Mutations in a nanobody directed at a Campylobacterales N-acetyltransferase

The surface that the nanobody covered on this Campylobacterales N-acetyltransferase spanned helices, strands and two loops. It was rich in tyrosines, interspersed with aliphatic, polar and charged side chains.

Target sequence: MILKAQKYHLEALYQIEQECFGDDIYMLSKNNIAYHIKKGNILIYLSNQKIAGYILTINYKHSIRIYSLAIRQEFLKMGIATKLCQKVIQTSAKKVYLEVRKSNQIAIKLYEKLGFKIIKELPLYYQNEDGLKMLYS

Starting nanobody: QVQLVESGGGVVQPGRSLRLSCAASGFTVDDYNMGWYRQAPGKQRELVAYIFRYGGGTRYADSVKGRFTISRDNSKNTMYLQMNSLKPEDTAVYYCARSDSAHSAGEYWGQGTQVTVSS

Computed backbone of the complex, before any changes:
Amino acid sequence: MILKAQKYHLEALYQIEQECFGDDIYMLSKNNIAYHIKKGNILIYLSNQKIAGYILTINYKHSIRIYSLAIRQEFLKMGIATKLCQKVIQTSAKKVYLEVRKSNQIAIKLYEKLGFKIIKELPLYYQNEDGLKMLYS
Amino acid sequence: QVQLVESGGGVVQPGRSLRLSCAASGFTVDDYNMGWYRQAPGKQRELVAYIFRYGGGTRYADSVKGRFTISRDNSKNTMYLQMNSLKPEDTAVYYCARSDSAHSAGEYWGQGTQVTVSS
């Protein structure tokens, strides 16, 4: 079940961010997550009353960016990332784009199956690794 | 057109201070996560300081905590790096970058400004 995140989900979402990106100096702060909850930018996936993951999107005038996507370790390989991305694609009339690590072949293949295409290579977009910009239109 | 221009580098003695500026055009600095990076000869580029958009806070590399402060001024559309108590190991080319997605350095980079700390 996919829902908009609410204020009372903040601690759970921050724990997911820490689990997925805790070693990353770029990890989102609790205040960042609270801001995006308030703006309605976060969809959560509920599985058996647990938050399995979330997708954070930024809505621009002519496009939507998938800003962050995080799935808890225990819920990996259950198609949750696909379902979150599909929800964004299906509810948007705009172009959707994202960036992904060049080495993340699992995510790249997932996005390609959803209809995203690689449109640009991004030198050193990630710390010491190139990124790929992908577009769904 | 997105552009980032660093300035304020120079040659200084250990223990002195410098303030770097990153002037932005084509976007508003408060709307994006931004960072300062440095690259010493023969080394990989490393994150020095990072500032989250919308008041989301700041992060620092362990080697600069307590000495460096990242900030920005919307009225001048400029990001700053205040570097205090400079050490020879801070010698590098310093770059600013705008991040467009979570957990990333970014697509748009300045050309760099040299900082040299020597006794």

Residues are numbered sequentially along each chain, without an antibody scheme. Every structure and outcome here reflects a computational prediction of the interface rather than a laboratory measurement.

The first step, p.Arg53Leu, replaced a CDR2 arginine that only grazed target Asn32, His36, Ile58 and Tyr67. Predicted affinity for the target was essentially unchanged, and the starting design remained the running best. The leucine settled against target Tyr35, but packing lost elsewhere, on target Tyr26, Leu28 and Ser68, may have offset the gain.

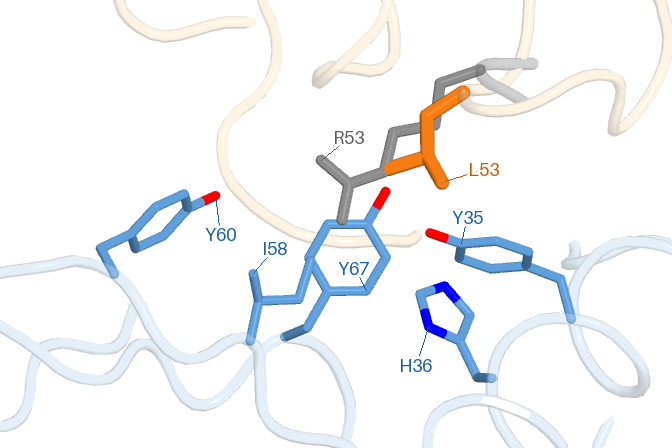
Mutation p.Arg53Leu, with the old side chain gray, the new one orange, and target residues including Tyr35, His36 and Tyr67 blue. In every panel, a dashed line is a polar contact in that particular model; the text counts only contacts that most of the models share.

In CDR3, p.Ala105Met lengthened a residue whose backbone hydrogen-bonded to that of target Tyr125. Following this mutation, the modelled complex showed much the same binding, and alanine stayed. Methionine preserved the bond and lay against target Tyr26, Tyr126 and Gln127, suggesting that extra nonpolar contact here was worth little by itself.

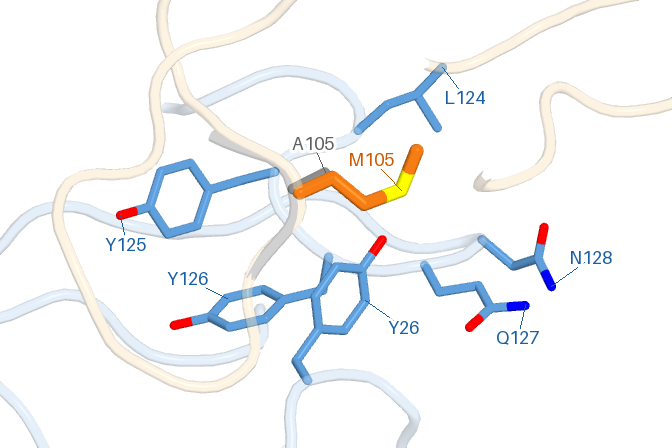
Mutation p.Ala105Met beside target Tyr26, Tyr125, Tyr126 and Gln127.

The mutation p.Tyr54Phe removed the hydroxyl from a CDR2 ring that rested on target Tyr35. Carrying it, the nanobody was predicted to be a stronger binder, and it became the running best. Phenylalanine kept the contact, while binder Tyr37 and Ala105 gained packing on target Gln127. The hydroxyl had made no hydrogen bond to the target, so its removal may have lowered the cost of shedding water.

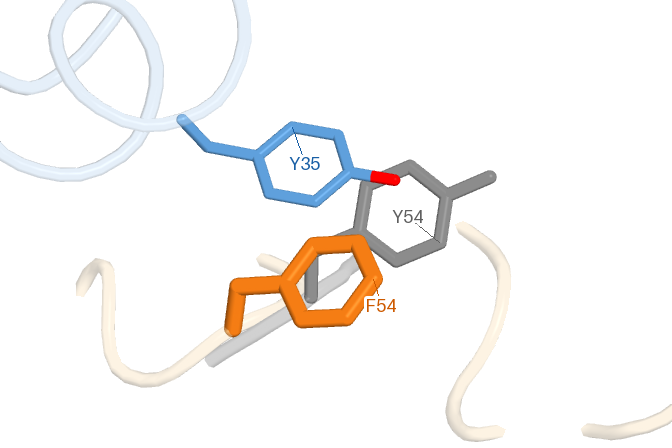
Mutation p.Tyr54Phe next to target Tyr35.

On this background p.Arg53Leu was tried again, with the arginine now making a backbone hydrogen bond to target Asn32. The variant behaved as a compromised binder in the prediction and was dropped. Leucine again met target Tyr35, but the bond to Asn32 disappeared along with framework contacts to target Gln127 and Asn128, which plausibly tipped the balance.

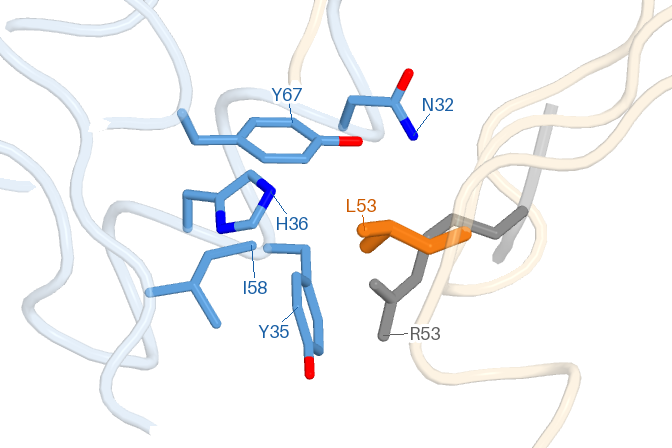
Mutation p.Arg53Leu among target Asn32, Tyr35, His36, Ile58 and Tyr67.

The next step combined p.Arg53Leu, p.Gly56Leu and p.Ala105Pro. Arg53 had its backbone bond to target Asn32, Gly56 skimmed target Ser29, Asn31 and Asn32, and Ala105 bonded to target Tyr125 and touched Gln127. Computed affinity improved, and all three mutations were carried forward. Leu53 packed against target Tyr67, Leu56 against target Asn32, Tyr35 and His36, and Pro105 against target Tyr26, Tyr126 and Gln127, giving up the backbone bond. Covering the target helix with Leu56 was a plausible source of the gain, but neither it nor Pro105 was tested alone.

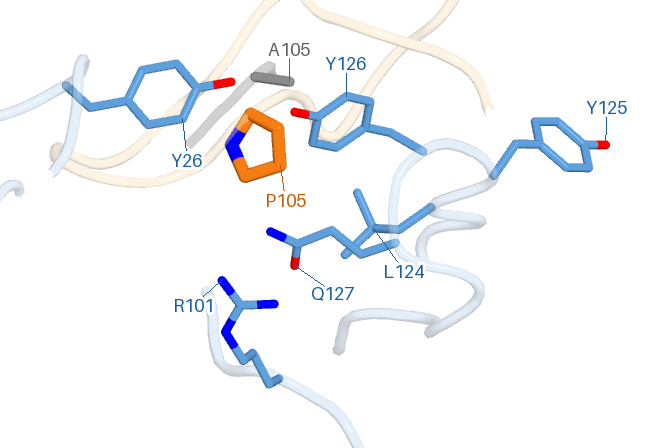
Mutation p.Ala105Pro with target Tyr26, Tyr125, Tyr126 and Gln127.

In CDR1, p.Asn33Asp placed a charge on a residue that touched and hydrogen-bonded to target Tyr67. Afterwards the complex showed improved predicted binding, and the variant became the running best. Aspartate made the same contacts, so these did not explain the gain, although a carboxylate may accept a stronger hydrogen bond from a tyrosine hydroxyl than an amide does.

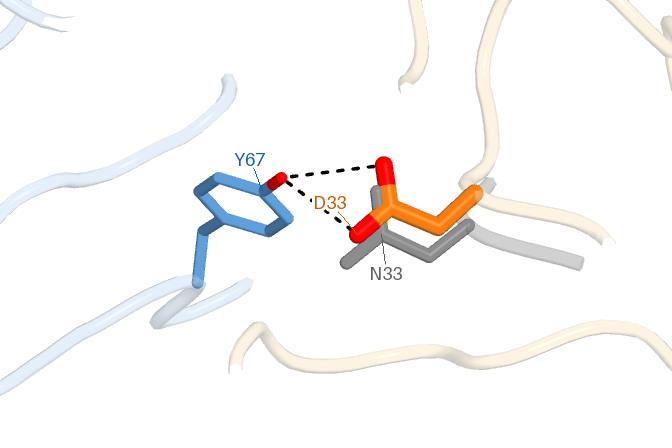
Mutation p.Asn33Asp beside target Tyr67.

The mutation p.Ser101Gly stripped a CDR3 serine that bonded to target Tyr125 through both side chain and backbone. With glycine, the nanobody was expected to bind more weakly than the running best, so serine stayed. Gly101 merely brushed target Arg65, Tyr67 and Glu99, and binder Asp31 lost contacts with target Tyr60 and Arg65. The missing bonds and a more flexible loop probably both contributed.

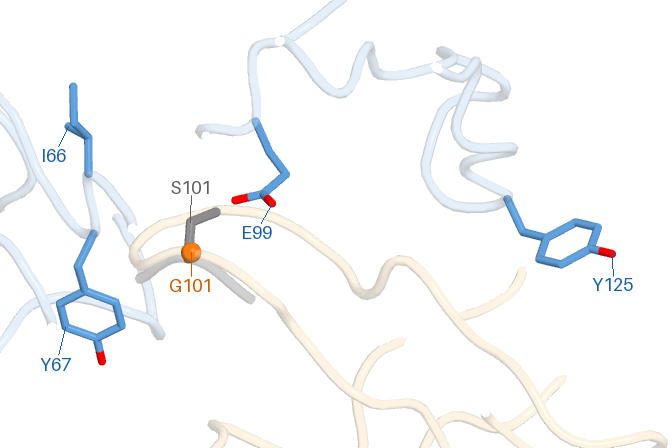
Mutation p.Ser101Gly amid target Ile66, Tyr67, Glu99 and Tyr125.

Next, p.Pro105Asp replaced the proline, which in the running best now leaned on target Tyr125. This variant was modelled as an improved binder and was kept. Aspartate hydrogen-bonded to target Tyr26 and Gln127 and restored the backbone bond with Tyr125, which also gained a bond from binder Ser99. Unlike proline, aspartate has a backbone NH, and unlike methionine it readily accepts side-chain hydrogen bonds, a combination that seemed to suit these target loops.

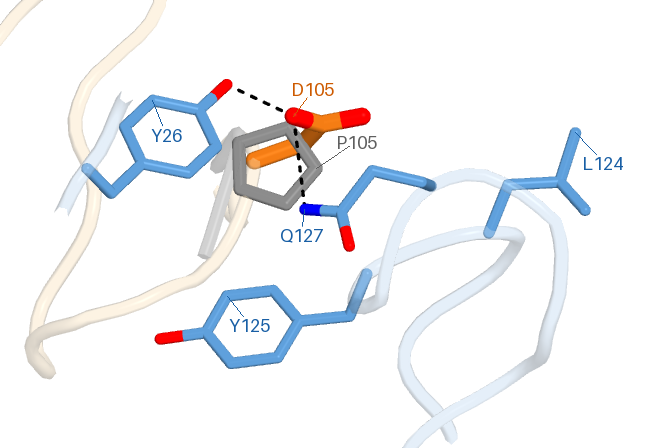
Mutation p.Pro105Asp near target Tyr26, Leu124, Tyr125 and Gln127.

The mutation p.Phe52Ile exchanged a CDR2 ring lying on target Tyr26 and Leu28 for a branched side chain. Predicted affinity fell, and phenylalanine was retained. Isoleucine lost both contacts and only skirted target Asn32 and Tyr67, implying that the position needed the reach or flat face of the ring as well as its hydrophobicity.

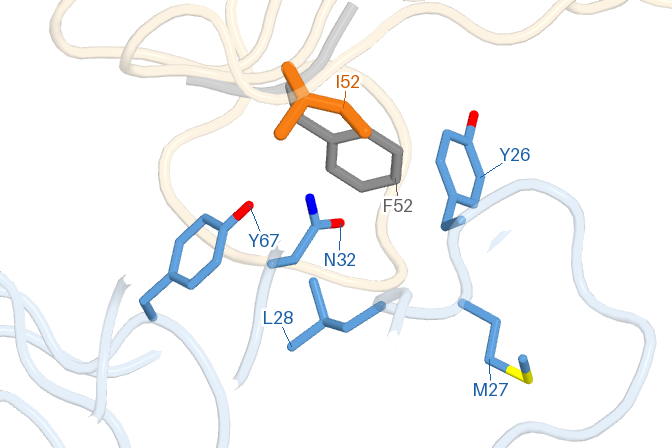
Mutation p.Phe52Ile with target Tyr26, Leu28, Asn32 and Tyr67.

In CDR3, p.His103Arg altered a histidine that hydrogen-bonded to target Glu17 and nestled against Phe21 and Tyr26. Following the mutation, the modelled complex showed impaired binding, and histidine stayed. Arginine kept that packing, formed a salt bridge with Glu17 and reached target Asp24 and Ser68, so its own contacts gave no explanation. Accommodating it may have disturbed other residues, since binder Ser99 lost its bond to target Tyr125 and binder Asp31 its packing on target Tyr60.

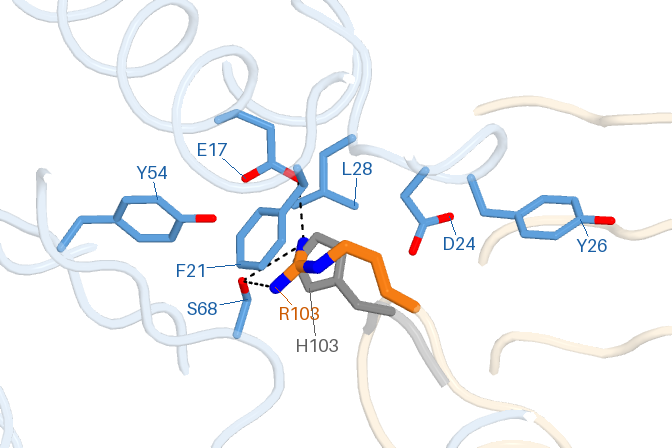
Mutation p.His103Arg among target Glu17, Phe21, Asp24, Tyr26 and Ser68.

The mutation p.Leu56Trp enlarged the residue covering target Asn32, Tyr35 and His36. Carrying it, the nanobody was predicted to be far weaker than the running best, and it was discarded. Tryptophan still touched Asn32 and Tyr35 but not His36, while binder Phe54 left target Ile58 and binder Asp31 lost contacts with target Tyr60 and Arg65. The indole was probably too bulky to lie on the helix without shifting the nanobody.

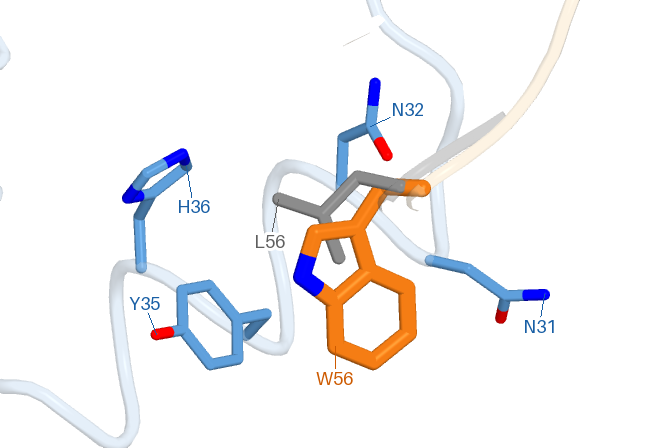
Mutation p.Leu56Trp beside target Asn31, Asn32, Tyr35 and His36.

Another step joined p.Phe52Val, p.Ala102Tyr and p.Asp105Trp. Phe52 had rested on target Tyr26 and Leu28, Ala102 had paired backbones with target Tyr67, and Asp105 had bonded to target Tyr26, Tyr125 and Gln127. The variant behaved as a severely compromised binder in the computation and was not kept. It could not be placed reliably on the target, so its contacts were unknown and no single mutation could be blamed.

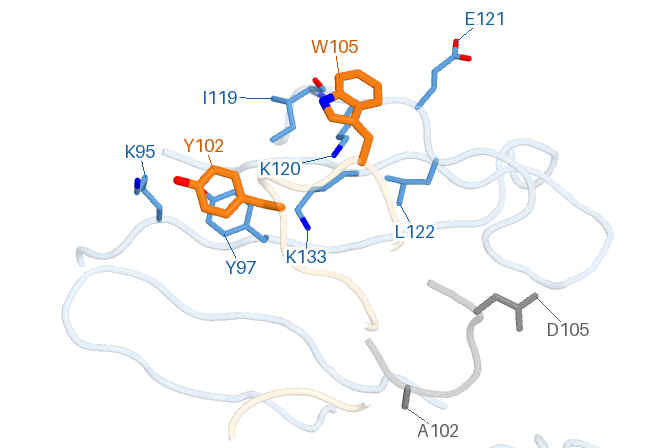
Mutations p.Ala102Tyr and p.Asp105Trp, superposed on the earlier design's pose, with target Tyr97, Lys120, Leu122 and Lys133.

The mutation p.Gly106Asp added a side chain to a CDR3 glycine that scarcely met target Tyr125. Computed affinity dropped sharply, and glycine remained. Aspartate found no lasting partner, and binder Ser99, Asp100 and Ser104 each lost a hydrogen bond to target Tyr125. Glycine likely permitted the loop shape that aligned those bonds.

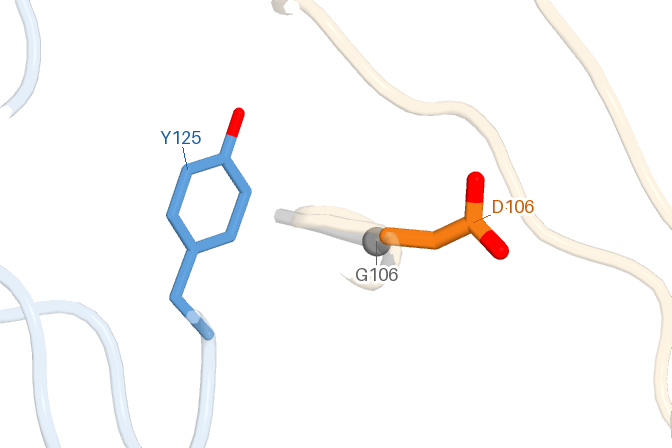
Mutation p.Gly106Asp next to target Tyr125.

In CDR1, p.Asp31Trp replaced a residue that touched target Tyr60 and made backbone hydrogen bonds to it and to Arg65. After this change the complex showed greatly impaired predicted binding, and the running best stood. No dependable arrangement emerged to explain the loss, though the large ring may not have fitted beside target Tyr60.

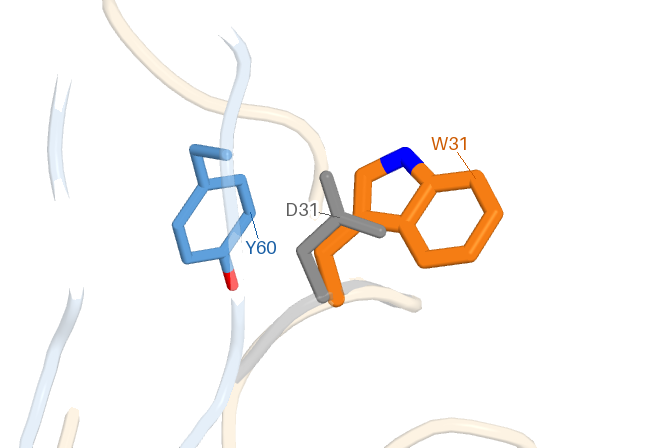
Mutation p.Asp31Trp, superposed on the earlier design's pose, beside target Tyr60.

The mutations p.Ser101Trp, p.Ala102Leu and p.Asp105Gln came together. Ser101 had hydrogen-bonded to target Glu99 and Tyr125, Ala102 to the backbone of target Tyr67, and Asp105 to target Tyr26, Tyr125 and Gln127. With all three, the nanobody was expected to be a much weaker binder, and none was adopted. Trp101 and Leu102 spread over more of the target, including Ile66 and Leu28 respectively, and the three positions kept their backbone bonds but lost their side-chain hydrogen bonds. Added packing apparently could not replace polar pairing, although the individual effects were not separated.

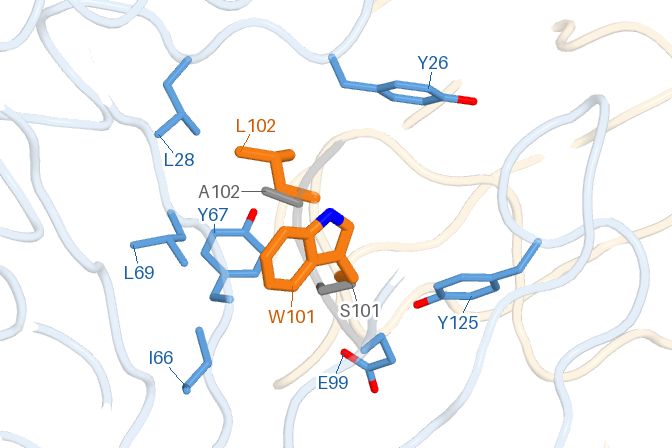
Mutations p.Ser101Trp and p.Ala102Leu among target Tyr26, Leu28, Tyr67, Glu99 and Tyr125.

The mutation p.Glu107Arg reversed the charge of a CDR3 residue that formed salt bridges with target Lys120 and Lys133 but also lay near target Glu99. In the model the variant was roughly equivalent to the running best, which kept its glutamate. Arginine made only a backbone bond with target Tyr125. That bond and relief from repulsion by Glu99 may have balanced the lost salt bridges.

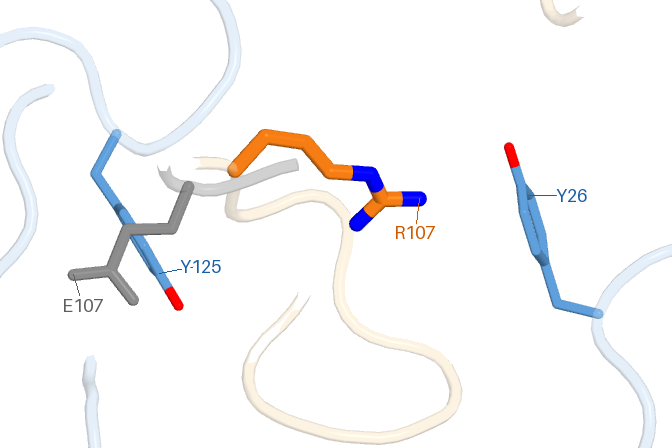
Mutation p.Glu107Arg, with the old binder superposed on the new pose, near target Tyr26 and Tyr125.

The best design overall carried p.Asn33Asp, p.Arg53Leu, p.Tyr54Phe, p.Gly56Leu and p.Ala105Asp. It was predicted to bind far better than the starting nanobody, through a confidently modelled interface.

Final nanobody: QVQLVESGGGVVQPGRSLRLSCAASGFTVDDYDMGWYRQAPGKQRELVAYIFLFGLGTRYADSVKGRFTISRDNSKNTMYLQMNSLKPEDTAVYYCARSDSAHSDGEYWGQGTQVTVSS

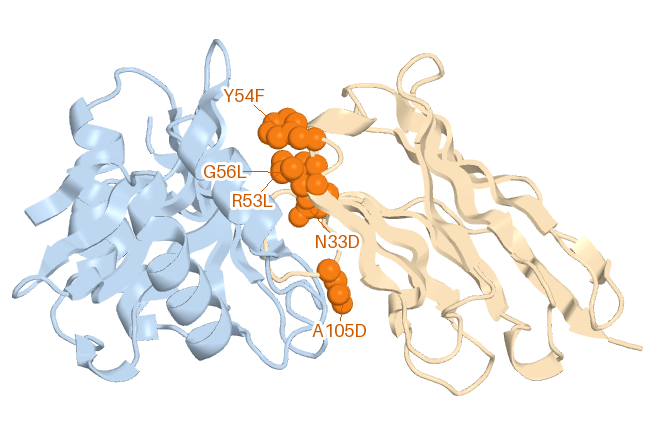
The whole final complex, with the target pale blue, the binder pale orange, and side chains that differ from the start as orange spheres.

The predictions favored a binder with a nonpolar CDR2: Phe52 on target Tyr26 and Leu28, and Phe54 and Leu56 on target Tyr35 and His36. Leu53 was accepted only in combination. Elsewhere they favored compact hydrogen-bonding residues, with Asp33 facing target Tyr67, Ser101 facing target Glu99 and Tyr125, His103 facing target Glu17, and Asp105 facing target Tyr26 and Gln127. Backbone bonds from binder Asp31 and Ala102 tied the nanobody to the target strands.

They disfavored tryptophan at binder positions 31 and 56, isoleucine at 52, glycine at 101, arginine at 103 and aspartate in place of Gly106, as well as the combinations that brought bulky residues into CDR3. Either charge was tolerated at position 107. Above all, predicted binding appeared to depend on preserving the hydrogen bonds around target Tyr125, and added contact alone was no assurance of a gain.